How does a binder grip a helical surface where acidic and basic side chains lie among hydrophobic ones? Covering a polar group strips away its water, so the binder has to offer a partner in return while still fitting the greasy parts. That is the problem posed to a nanobody by this site on a DUF86 domain-containing protein from Thermoactinomycetaceae.

Target: MVYDVDVERIEKQLEHLEQCAIVLERLGEGPSNTEDRFALERALHLAVECMIDVGTAMIDGFIMRDPGGYLDIVDILLDEKVIDSKVGNRVKEHVHLRDRLVRYYTEVDLDELKPFLKDSGLYREFRVQVQDYLKREL

Starting nanobody: EVQLVESGGGLVQPGGSLTLSCAASGFTFSSYAMAWYRQAPGKKRELVAYIGVGGSAFYMKSVKGRFTISRDNAKNSVYLQMNSLRAEDTAVYYCAADLGDGEPGYWGQGTLVTVSS

The two are predicted to dock like this:
């Protein structure tokens, strides 16, 4: 079988994911004003979009099973051993938060966001595990 | 066949309590976020509470502090404990399975909660 994996798309999204991690690190102790709050919310939202788009590109390129939605994309990556259970389980919590940020943004409290500030390392672990998978399988 | 079956609805006085239950079958329950929605007469269906696969709960401000969502993956069940009920909580309550992109993939048939003197 010859794979048709869009590595350029994947690497572009992983680079943007790194920018999201940098934003989280700069906000370290939490946002102190509205602009920083919006930066945090947007970085958390975009990080999920990047990881899901990477997952979609991998599912399509490696001809994995068809996903039912964002949480299922993460399950496919877990099942195919693209990412380990530690990364996958925490990414699912980010997907849950993303849904709140997109659909219920006036209802999200700052205390719900603060636990996610420490997850810049998660985004980098996701990148490493994806890049390692690409090296093993391409 | 996917099924979501709600129970526990009924008539209750203001200030009272009810526990709603939703039994799920036909899909990998532990992989889905679960939610309760409600629809009051003449209103759009609205989210009430949401529980992620890792157990993180989210509540709309109108019910926060009064309602508690929980899940039991071993029983494929999700619950809504409703305390300090008000007349505006009167609605049909729906259990839903959420795929993480903001659109529930599966819905129950609903259970009626009436809060009246």
């Amino acid at each position: 079988m010859v794979y048709d994996v869009d590595v350029e798309r994947i690497e572009k999204q992983l680079e943007h994911l790194e920018q999201c991690a940098i934003v989280l690190e700069r906000l370290g102790e939490g946002p102190s004003n509205t602009e920083d709050r919006f930066a945090l919310e947007r970085a958390l939202h975009l990080a999920v979009e990047c990881m899901i788009d990477v997952g979609t590109a991998m599912i399509d390129g490696f001809i994995m099973r068809d996903p039912g939605g964002y949480l299922d994309i993460v399950d496919i990556l877990l099942d195919e051993k693209v990412i380990d259970s530690k990364v996958g389980n925490r990414v699912k919590e980010h997907v849950h938060l993303r849904d709140r940020l997109v659909r219920y943004y006036t209802e999200v409290d700052l205390d719900e966001l603060k636990p996610f500030l420490k997850d810049s390392g998660l985004y980098r672990e996701f990148r490493v595990q994806v890049q390692d998978y690409l090296k093993r399988e391409l | 066949e996917v099924q979501l079956v709600e129970s526990g609805g009924g008539l209750v006085q203001p200030g009272g309590s009810l526990t709603l239950s939703c039994a799920a079958s036909g899909f990998t329950f532990s992989s889905y976020a679960m939610a309760w929605y409600r629809q009051a007469p003449g209103k759009k269906r609205e989210l009430v509470a949401y529980i992620g696969v890792g157990g993180s709960a989210f509540y709309m401000k109108s019910v926060k502090g009064r309602f508690t969502i929980s899940r039991d993956n071993a029983k494929n069940s999700v619950y809504l404990q409703m305390n300090s009920l008000r007349a505006e909580d009167t609605a049909v309550y729906y259990c839903a399975a959420d795929l993480g992109d903001g659109e529930p993939g599966y819905w129950g048939q609903g259970t009626l909660v009436t809060v009246s003197s």

Every structure and outcome here is computed; nothing is measured. Numbering runs sequentially along each chain, without an antibody scheme. Each mutant is made from, and compared with, the best design so far, called the parent.

Do the binder swaps A33F and S56L help or hurt?

Prediction: They help. In CDR1, A33 only grazes target L71, whereas F33 rests against L71, V95 and H96. In CDR2, L56 trades serine's hydrogen bond to target E93 for packing against H96 and F116 and a backbone hydrogen bond to H96. Binder Y50 also gains contact with target R100 and Y104. Burying more surface probably contributes, though neither swap can be credited alone. This mutant becomes the parent.

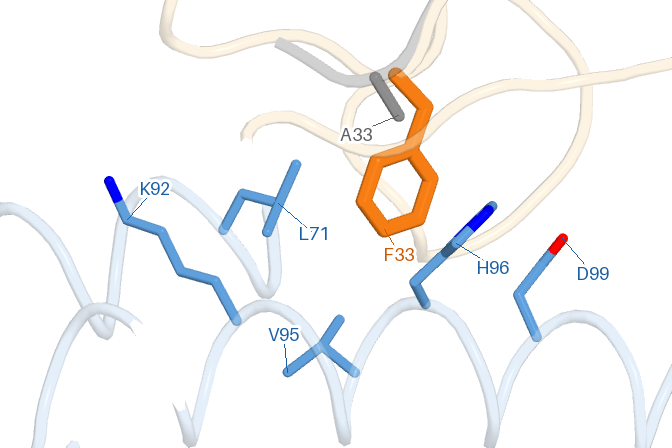
A33F is shown with the old side chain gray, the new one orange, and target residues including L71, V95 and H96 blue. In every panel, a dashed line is a polar contact in that particular model; the description keeps to bonds found in a majority of the models.

How does G54N compare with the parent in affinity?

Prediction: It outperforms the parent. The CDR2 glycine hardly reaches target E93, while asparagine hydrogen-bonds to the backbone of target N89. That bond may help in this setting, even as binder Y50 loses its packing against target Y104. N54 is carried forward.

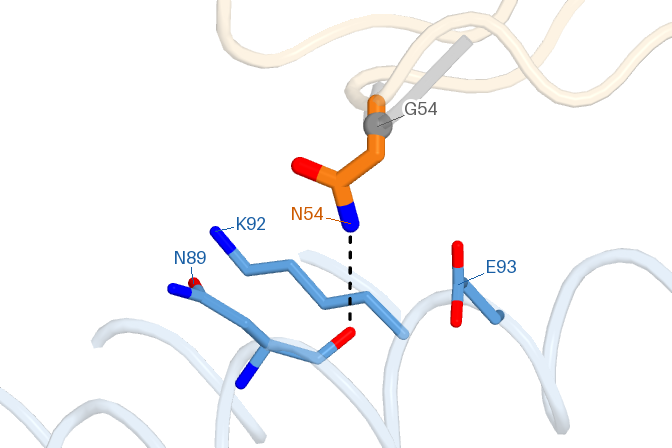
G54N lies beside target N89, K92 and E93.

What is F33Q likely to do to binding?

Prediction: Likely enhance it greatly. Glutamine gives up the ring's packing against target L71 and V95, stays against H96, and hydrogen-bonds to H96 and D99. An amide can both donate and accept hydrogen bonds, which plausibly suits these polar neighbours better than a hydrocarbon ring. This is the new parent.

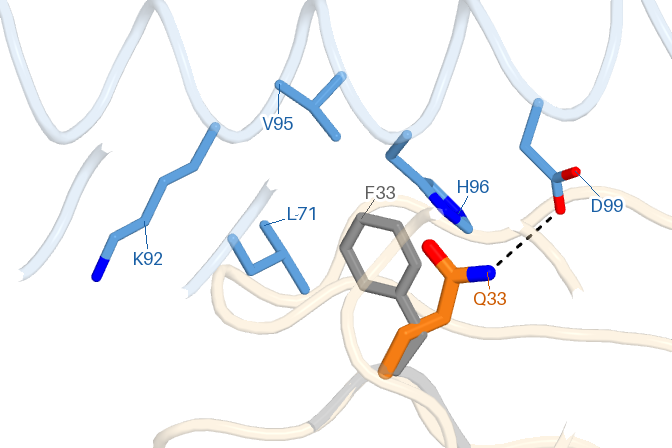
F33Q appears with target L71, V95, H96 and D99.

Does pairing Q33L with V53T help or hurt?

Prediction: It hurts badly, and no reliable complex emerges. Leucine cannot reproduce glutamine's hydrogen bonds to target H96 and D99, and threonine adds a hydroxyl where the CDR2 valine leans on target K92. Either could be responsible.

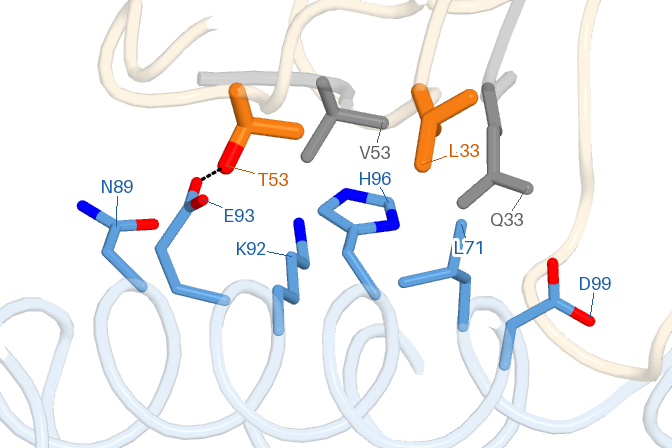
Q33L and V53T are drawn with target K92, H96 and D99.

How does the affinity of G52Q measure up to the parent's?

Prediction: It falls far short, with no dependable placement on the target. In the parent, the backbone of this CDR2 glycine hydrogen-bonds to target H96, an approach that may leave no room for a side chain.

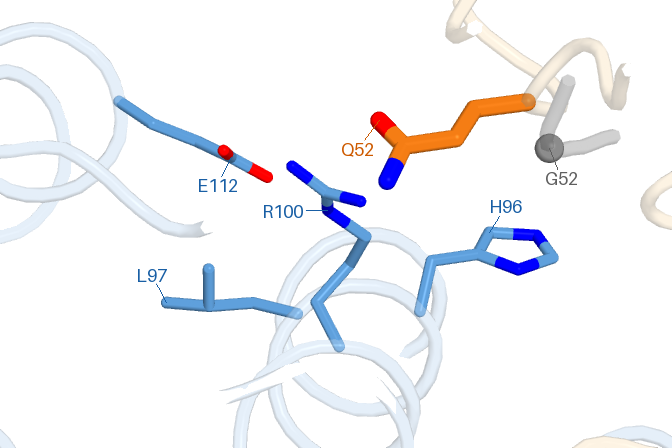
G52Q is shown near target H96, L97 and R100.

What are N54T and L99Y likely to do to binding?

Prediction: Likely diminish it. T54 hydrogen-bonds to target E93 in place of the N89 backbone. In CDR3, Y99 keeps leucine's backbone bonds with target Y70 and L71, and adds packing against L71 and D72 and a hydrogen bond to D72. These richer contacts do not explain the decline.

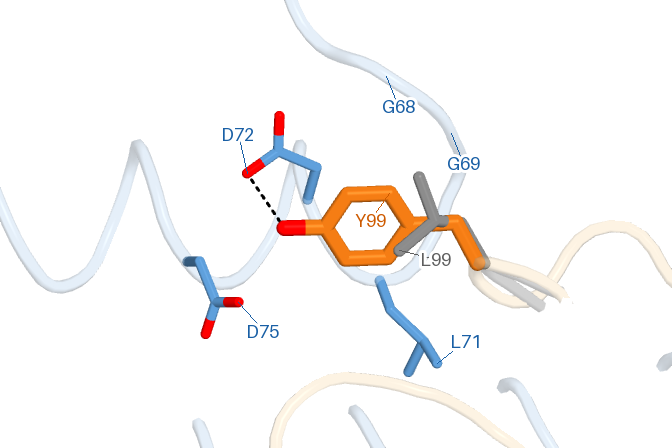
L99Y appears beside target G68, L71 and D72.

Does F58V help or hurt?

Prediction: It hurts a great deal. The CDR2 phenylalanine spans target H96, L97, R100 and E112, whereas valine reaches only R100. Binder Q33, Y50 and G52 also lose hydrogen bonds, suggesting that the ring helps seat its neighbours. New contacts from binder K61 and D101 do not make up the loss.

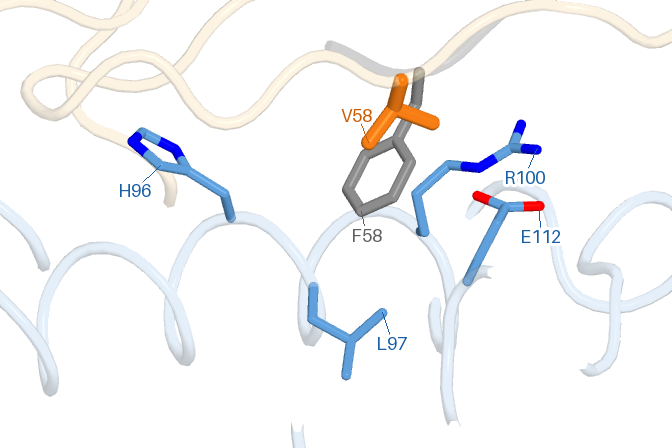
F58V is drawn among target H96, L97, R100 and E112.

And how would F58D compare with the parent in affinity?

Prediction: It falls well below, and no convincing bound arrangement is found. Aspartate removes the ring's broad surface and would probably put a negative charge near target E112.

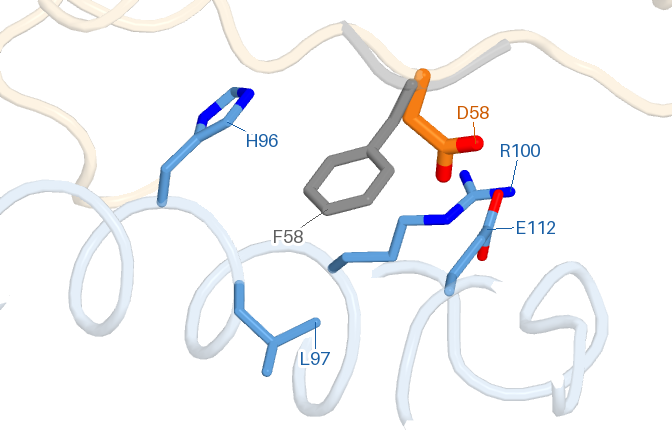
F58D, laid onto the parent's pose, appears with target H96, L97, R100 and E112.

What is N54G likely to do to binding?

Prediction: Likely nothing. Glycine loses the bond to the target's N89 backbone and the packing against E93, yet fares about the same. Asparagine's earlier advantage thus seems dispensable now that the binder carries Q33. The parent keeps N54.

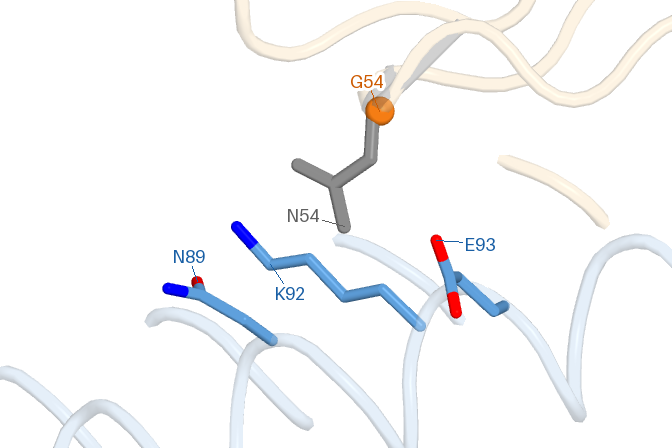
N54G lies beside target N89, K92 and E93.

Do Q33Y and G100R together help or hurt?

Prediction: They hurt severely, leaving the binder's position unresolved. Tyrosine replaces the amide that bonds to target H96 and D99, while arginine adds bulk where a CDR3 glycine skims target Y70, L71, V95 and D99. Crowding at either spot is plausible.

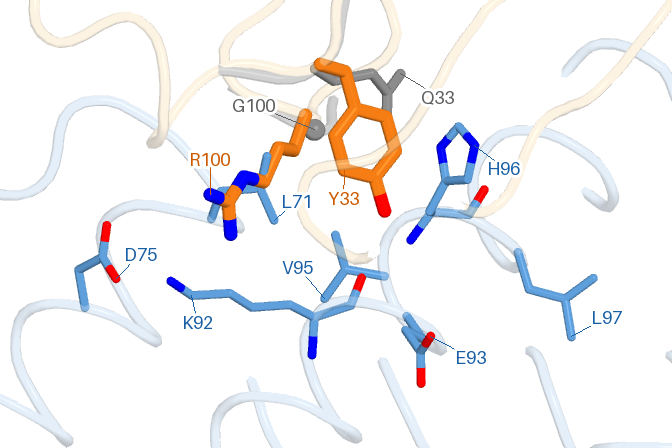
Q33Y and G100R are laid onto the parent's pose near target L71, V95 and H96.

Where does F58T with G102N stand against the parent in affinity?

Prediction: It falls short. Threonine hydrogen-bonds to target H96 and still meets R100, but loses the ring's reach to L97 and E112. In CDR3, N102 keeps glycine's backbone bond to target R103. The missing ring is the likelier cause, given the other swaps at binder position 58.

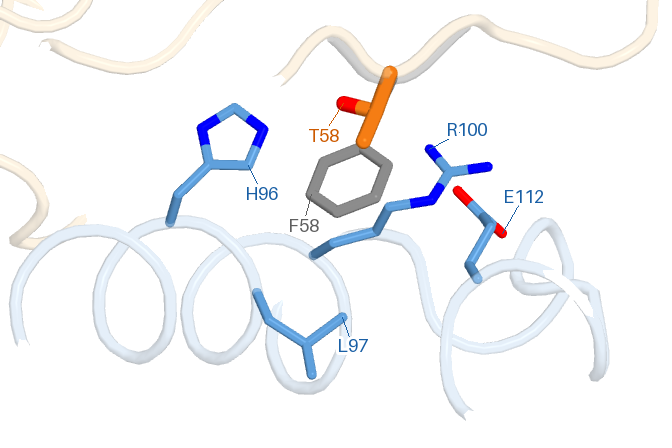
F58T is shown with target H96, L97, R100 and E112.

What should we expect Q33S and Y50L to do to binding?

Prediction: Likely weaken it. Serine loses glutamine's bonds to target H96 and D99, presumably for lack of reach. Y50 in CDR2 lies against target H96, D99, R100 and Y104 and bonds to the R100 backbone, whereas leucine merely brushes H96 and D99. Both losses could matter.

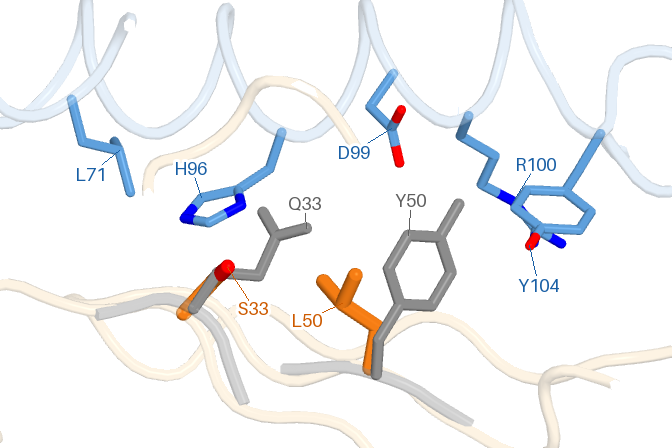
Y50L and Q33S appear with target H96, D99, R100 and Y104.

Does G52D help or hurt?

Prediction: It hurts greatly, and no trustworthy complex results. Like glutamine, aspartate adds a side chain where the binder's backbone bonds to target H96. Since neutral and charged replacements both fare so poorly, lack of space is the simplest inference.

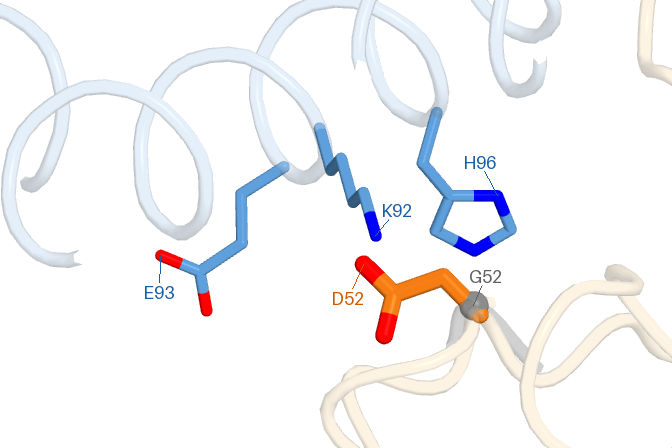
G52D is laid onto the parent's pose beside target K92, E93 and H96.

How does S31A with I51W compare with the parent in affinity?

Prediction: It trails far behind, with no settled binding mode. S31 in CDR1 has only glancing contact with target L71 and D75, as does I51 in CDR2 with H96, so the contacts explain little. Bulky tryptophan might distort CDR2, but it is not tested alone.

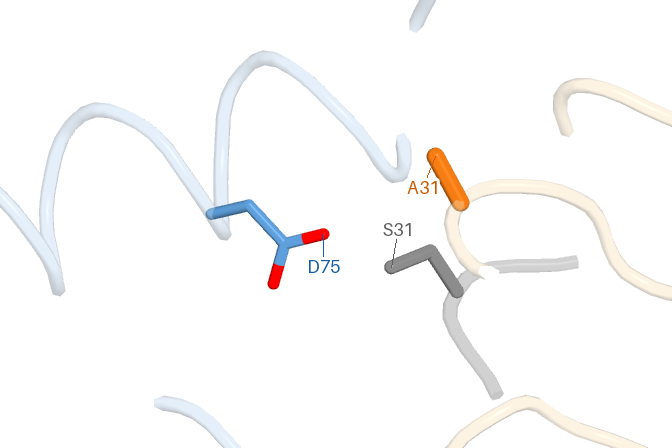
S31A is drawn beside target D75.

What are N54R and Y59Q likely to do to binding?

Prediction: Likely reduce it. Arginine lies against target N89 and E93 without asparagine's hydrogen bond. Q59 in CDR2 retains the backbone bond to target R100, but binder Y50 loses its own bond to that residue. The blame cannot be assigned to one swap.

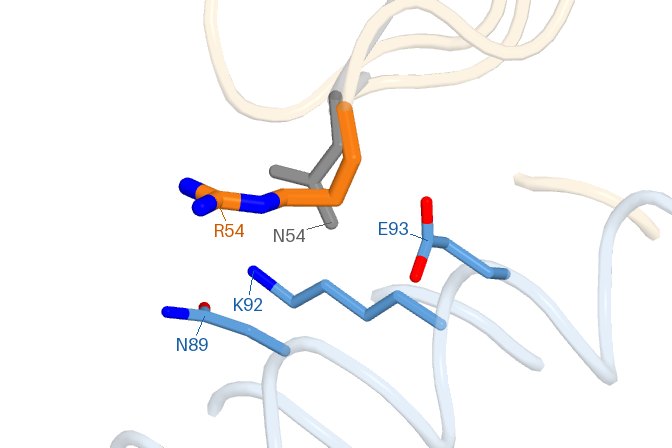
N54R appears with target N89, K92 and E93.

Does combining Y50I and D98I help or hurt?

Prediction: It hurts sharply, and the binder cannot be placed with confidence. Isoleucine lacks the ring and hydroxyl that Y50 presents to target H96, D99, R100 and Y104. D98 in CDR3 scarcely meets target L71, though replacing it could affect the loop's shape.

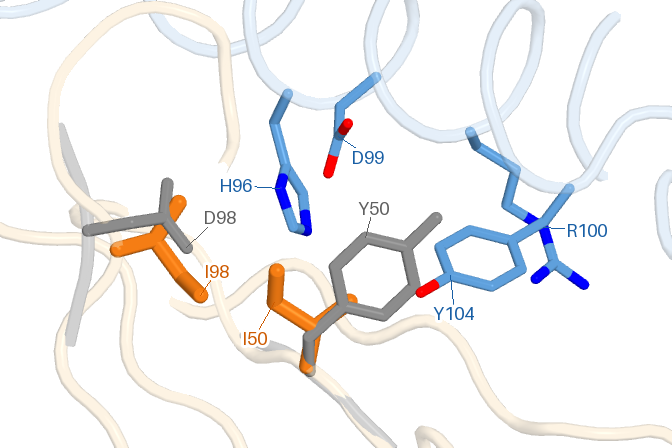
Y50I and D98I are laid onto the parent's pose with target H96, D99, R100 and Y104.

How does N54L with D101N compare with the parent in affinity?

Prediction: It matches closely. Leucine rests against target N89 and E93 without the hydrogen bond, and CDR3 position 101 makes only faint contact either way. The parent stays.

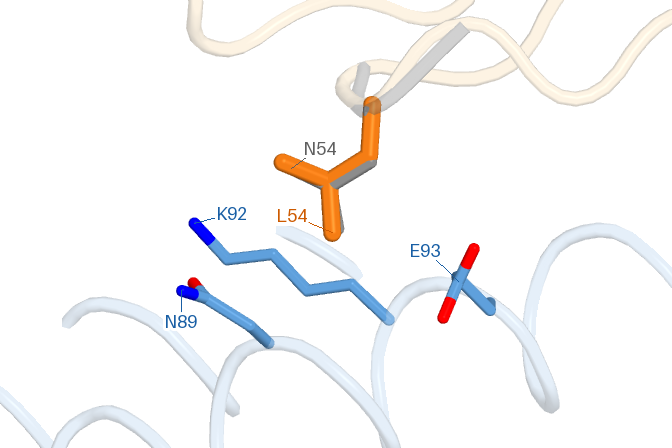
N54L is shown beside target N89, K92 and E93.

The best design overall is the F33Q mutant, which differs from the start by A33Q, G54N and S56L and is predicted to bind far better.

Its sequence: EVQLVESGGGLVQPGGSLTLSCAASGFTFSSYQMAWYRQAPGKKRELVAYIGVNGLAFYMKSVKGRFTISRDNAKNSVYLQMNSLRAEDTAVYYCAADLGDGEPGYWGQGTLVTVSS

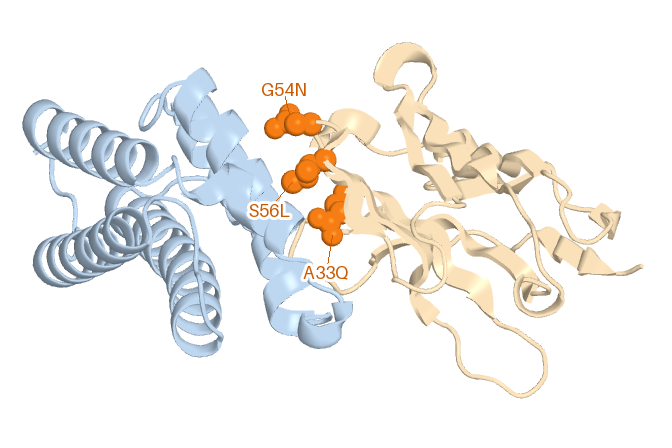
The whole complex has the target in pale blue and the binder in pale orange, with the side chains changed from the start as orange spheres.

So what does this target want? The predictions favor a close fit around its helical H96, D99 and R100. On the binder, that means glutamine at 33 for hydrogen bonds, tyrosine at 50 for packing and a bond to the target's backbone, glycine at 52 for a close approach, and phenylalanine at 58 for broad contact. Single swaps support the choices at 33, 52 and 58, while the case for Y50, and for a hydrophobic L56 against target F116, rests on paired swaps. Binder L99 adds backbone bonds to target Y70 and L71, and framework residues reach target Y104, E107 and D109.

Binder position 54 appears more forgiving, as may 101. The predictions disfavor adding a side chain at 52, shrinking or charging the ring at 58, or giving up the amide at 33. With less certainty, they also warn against bulk at binder positions 51 and 100.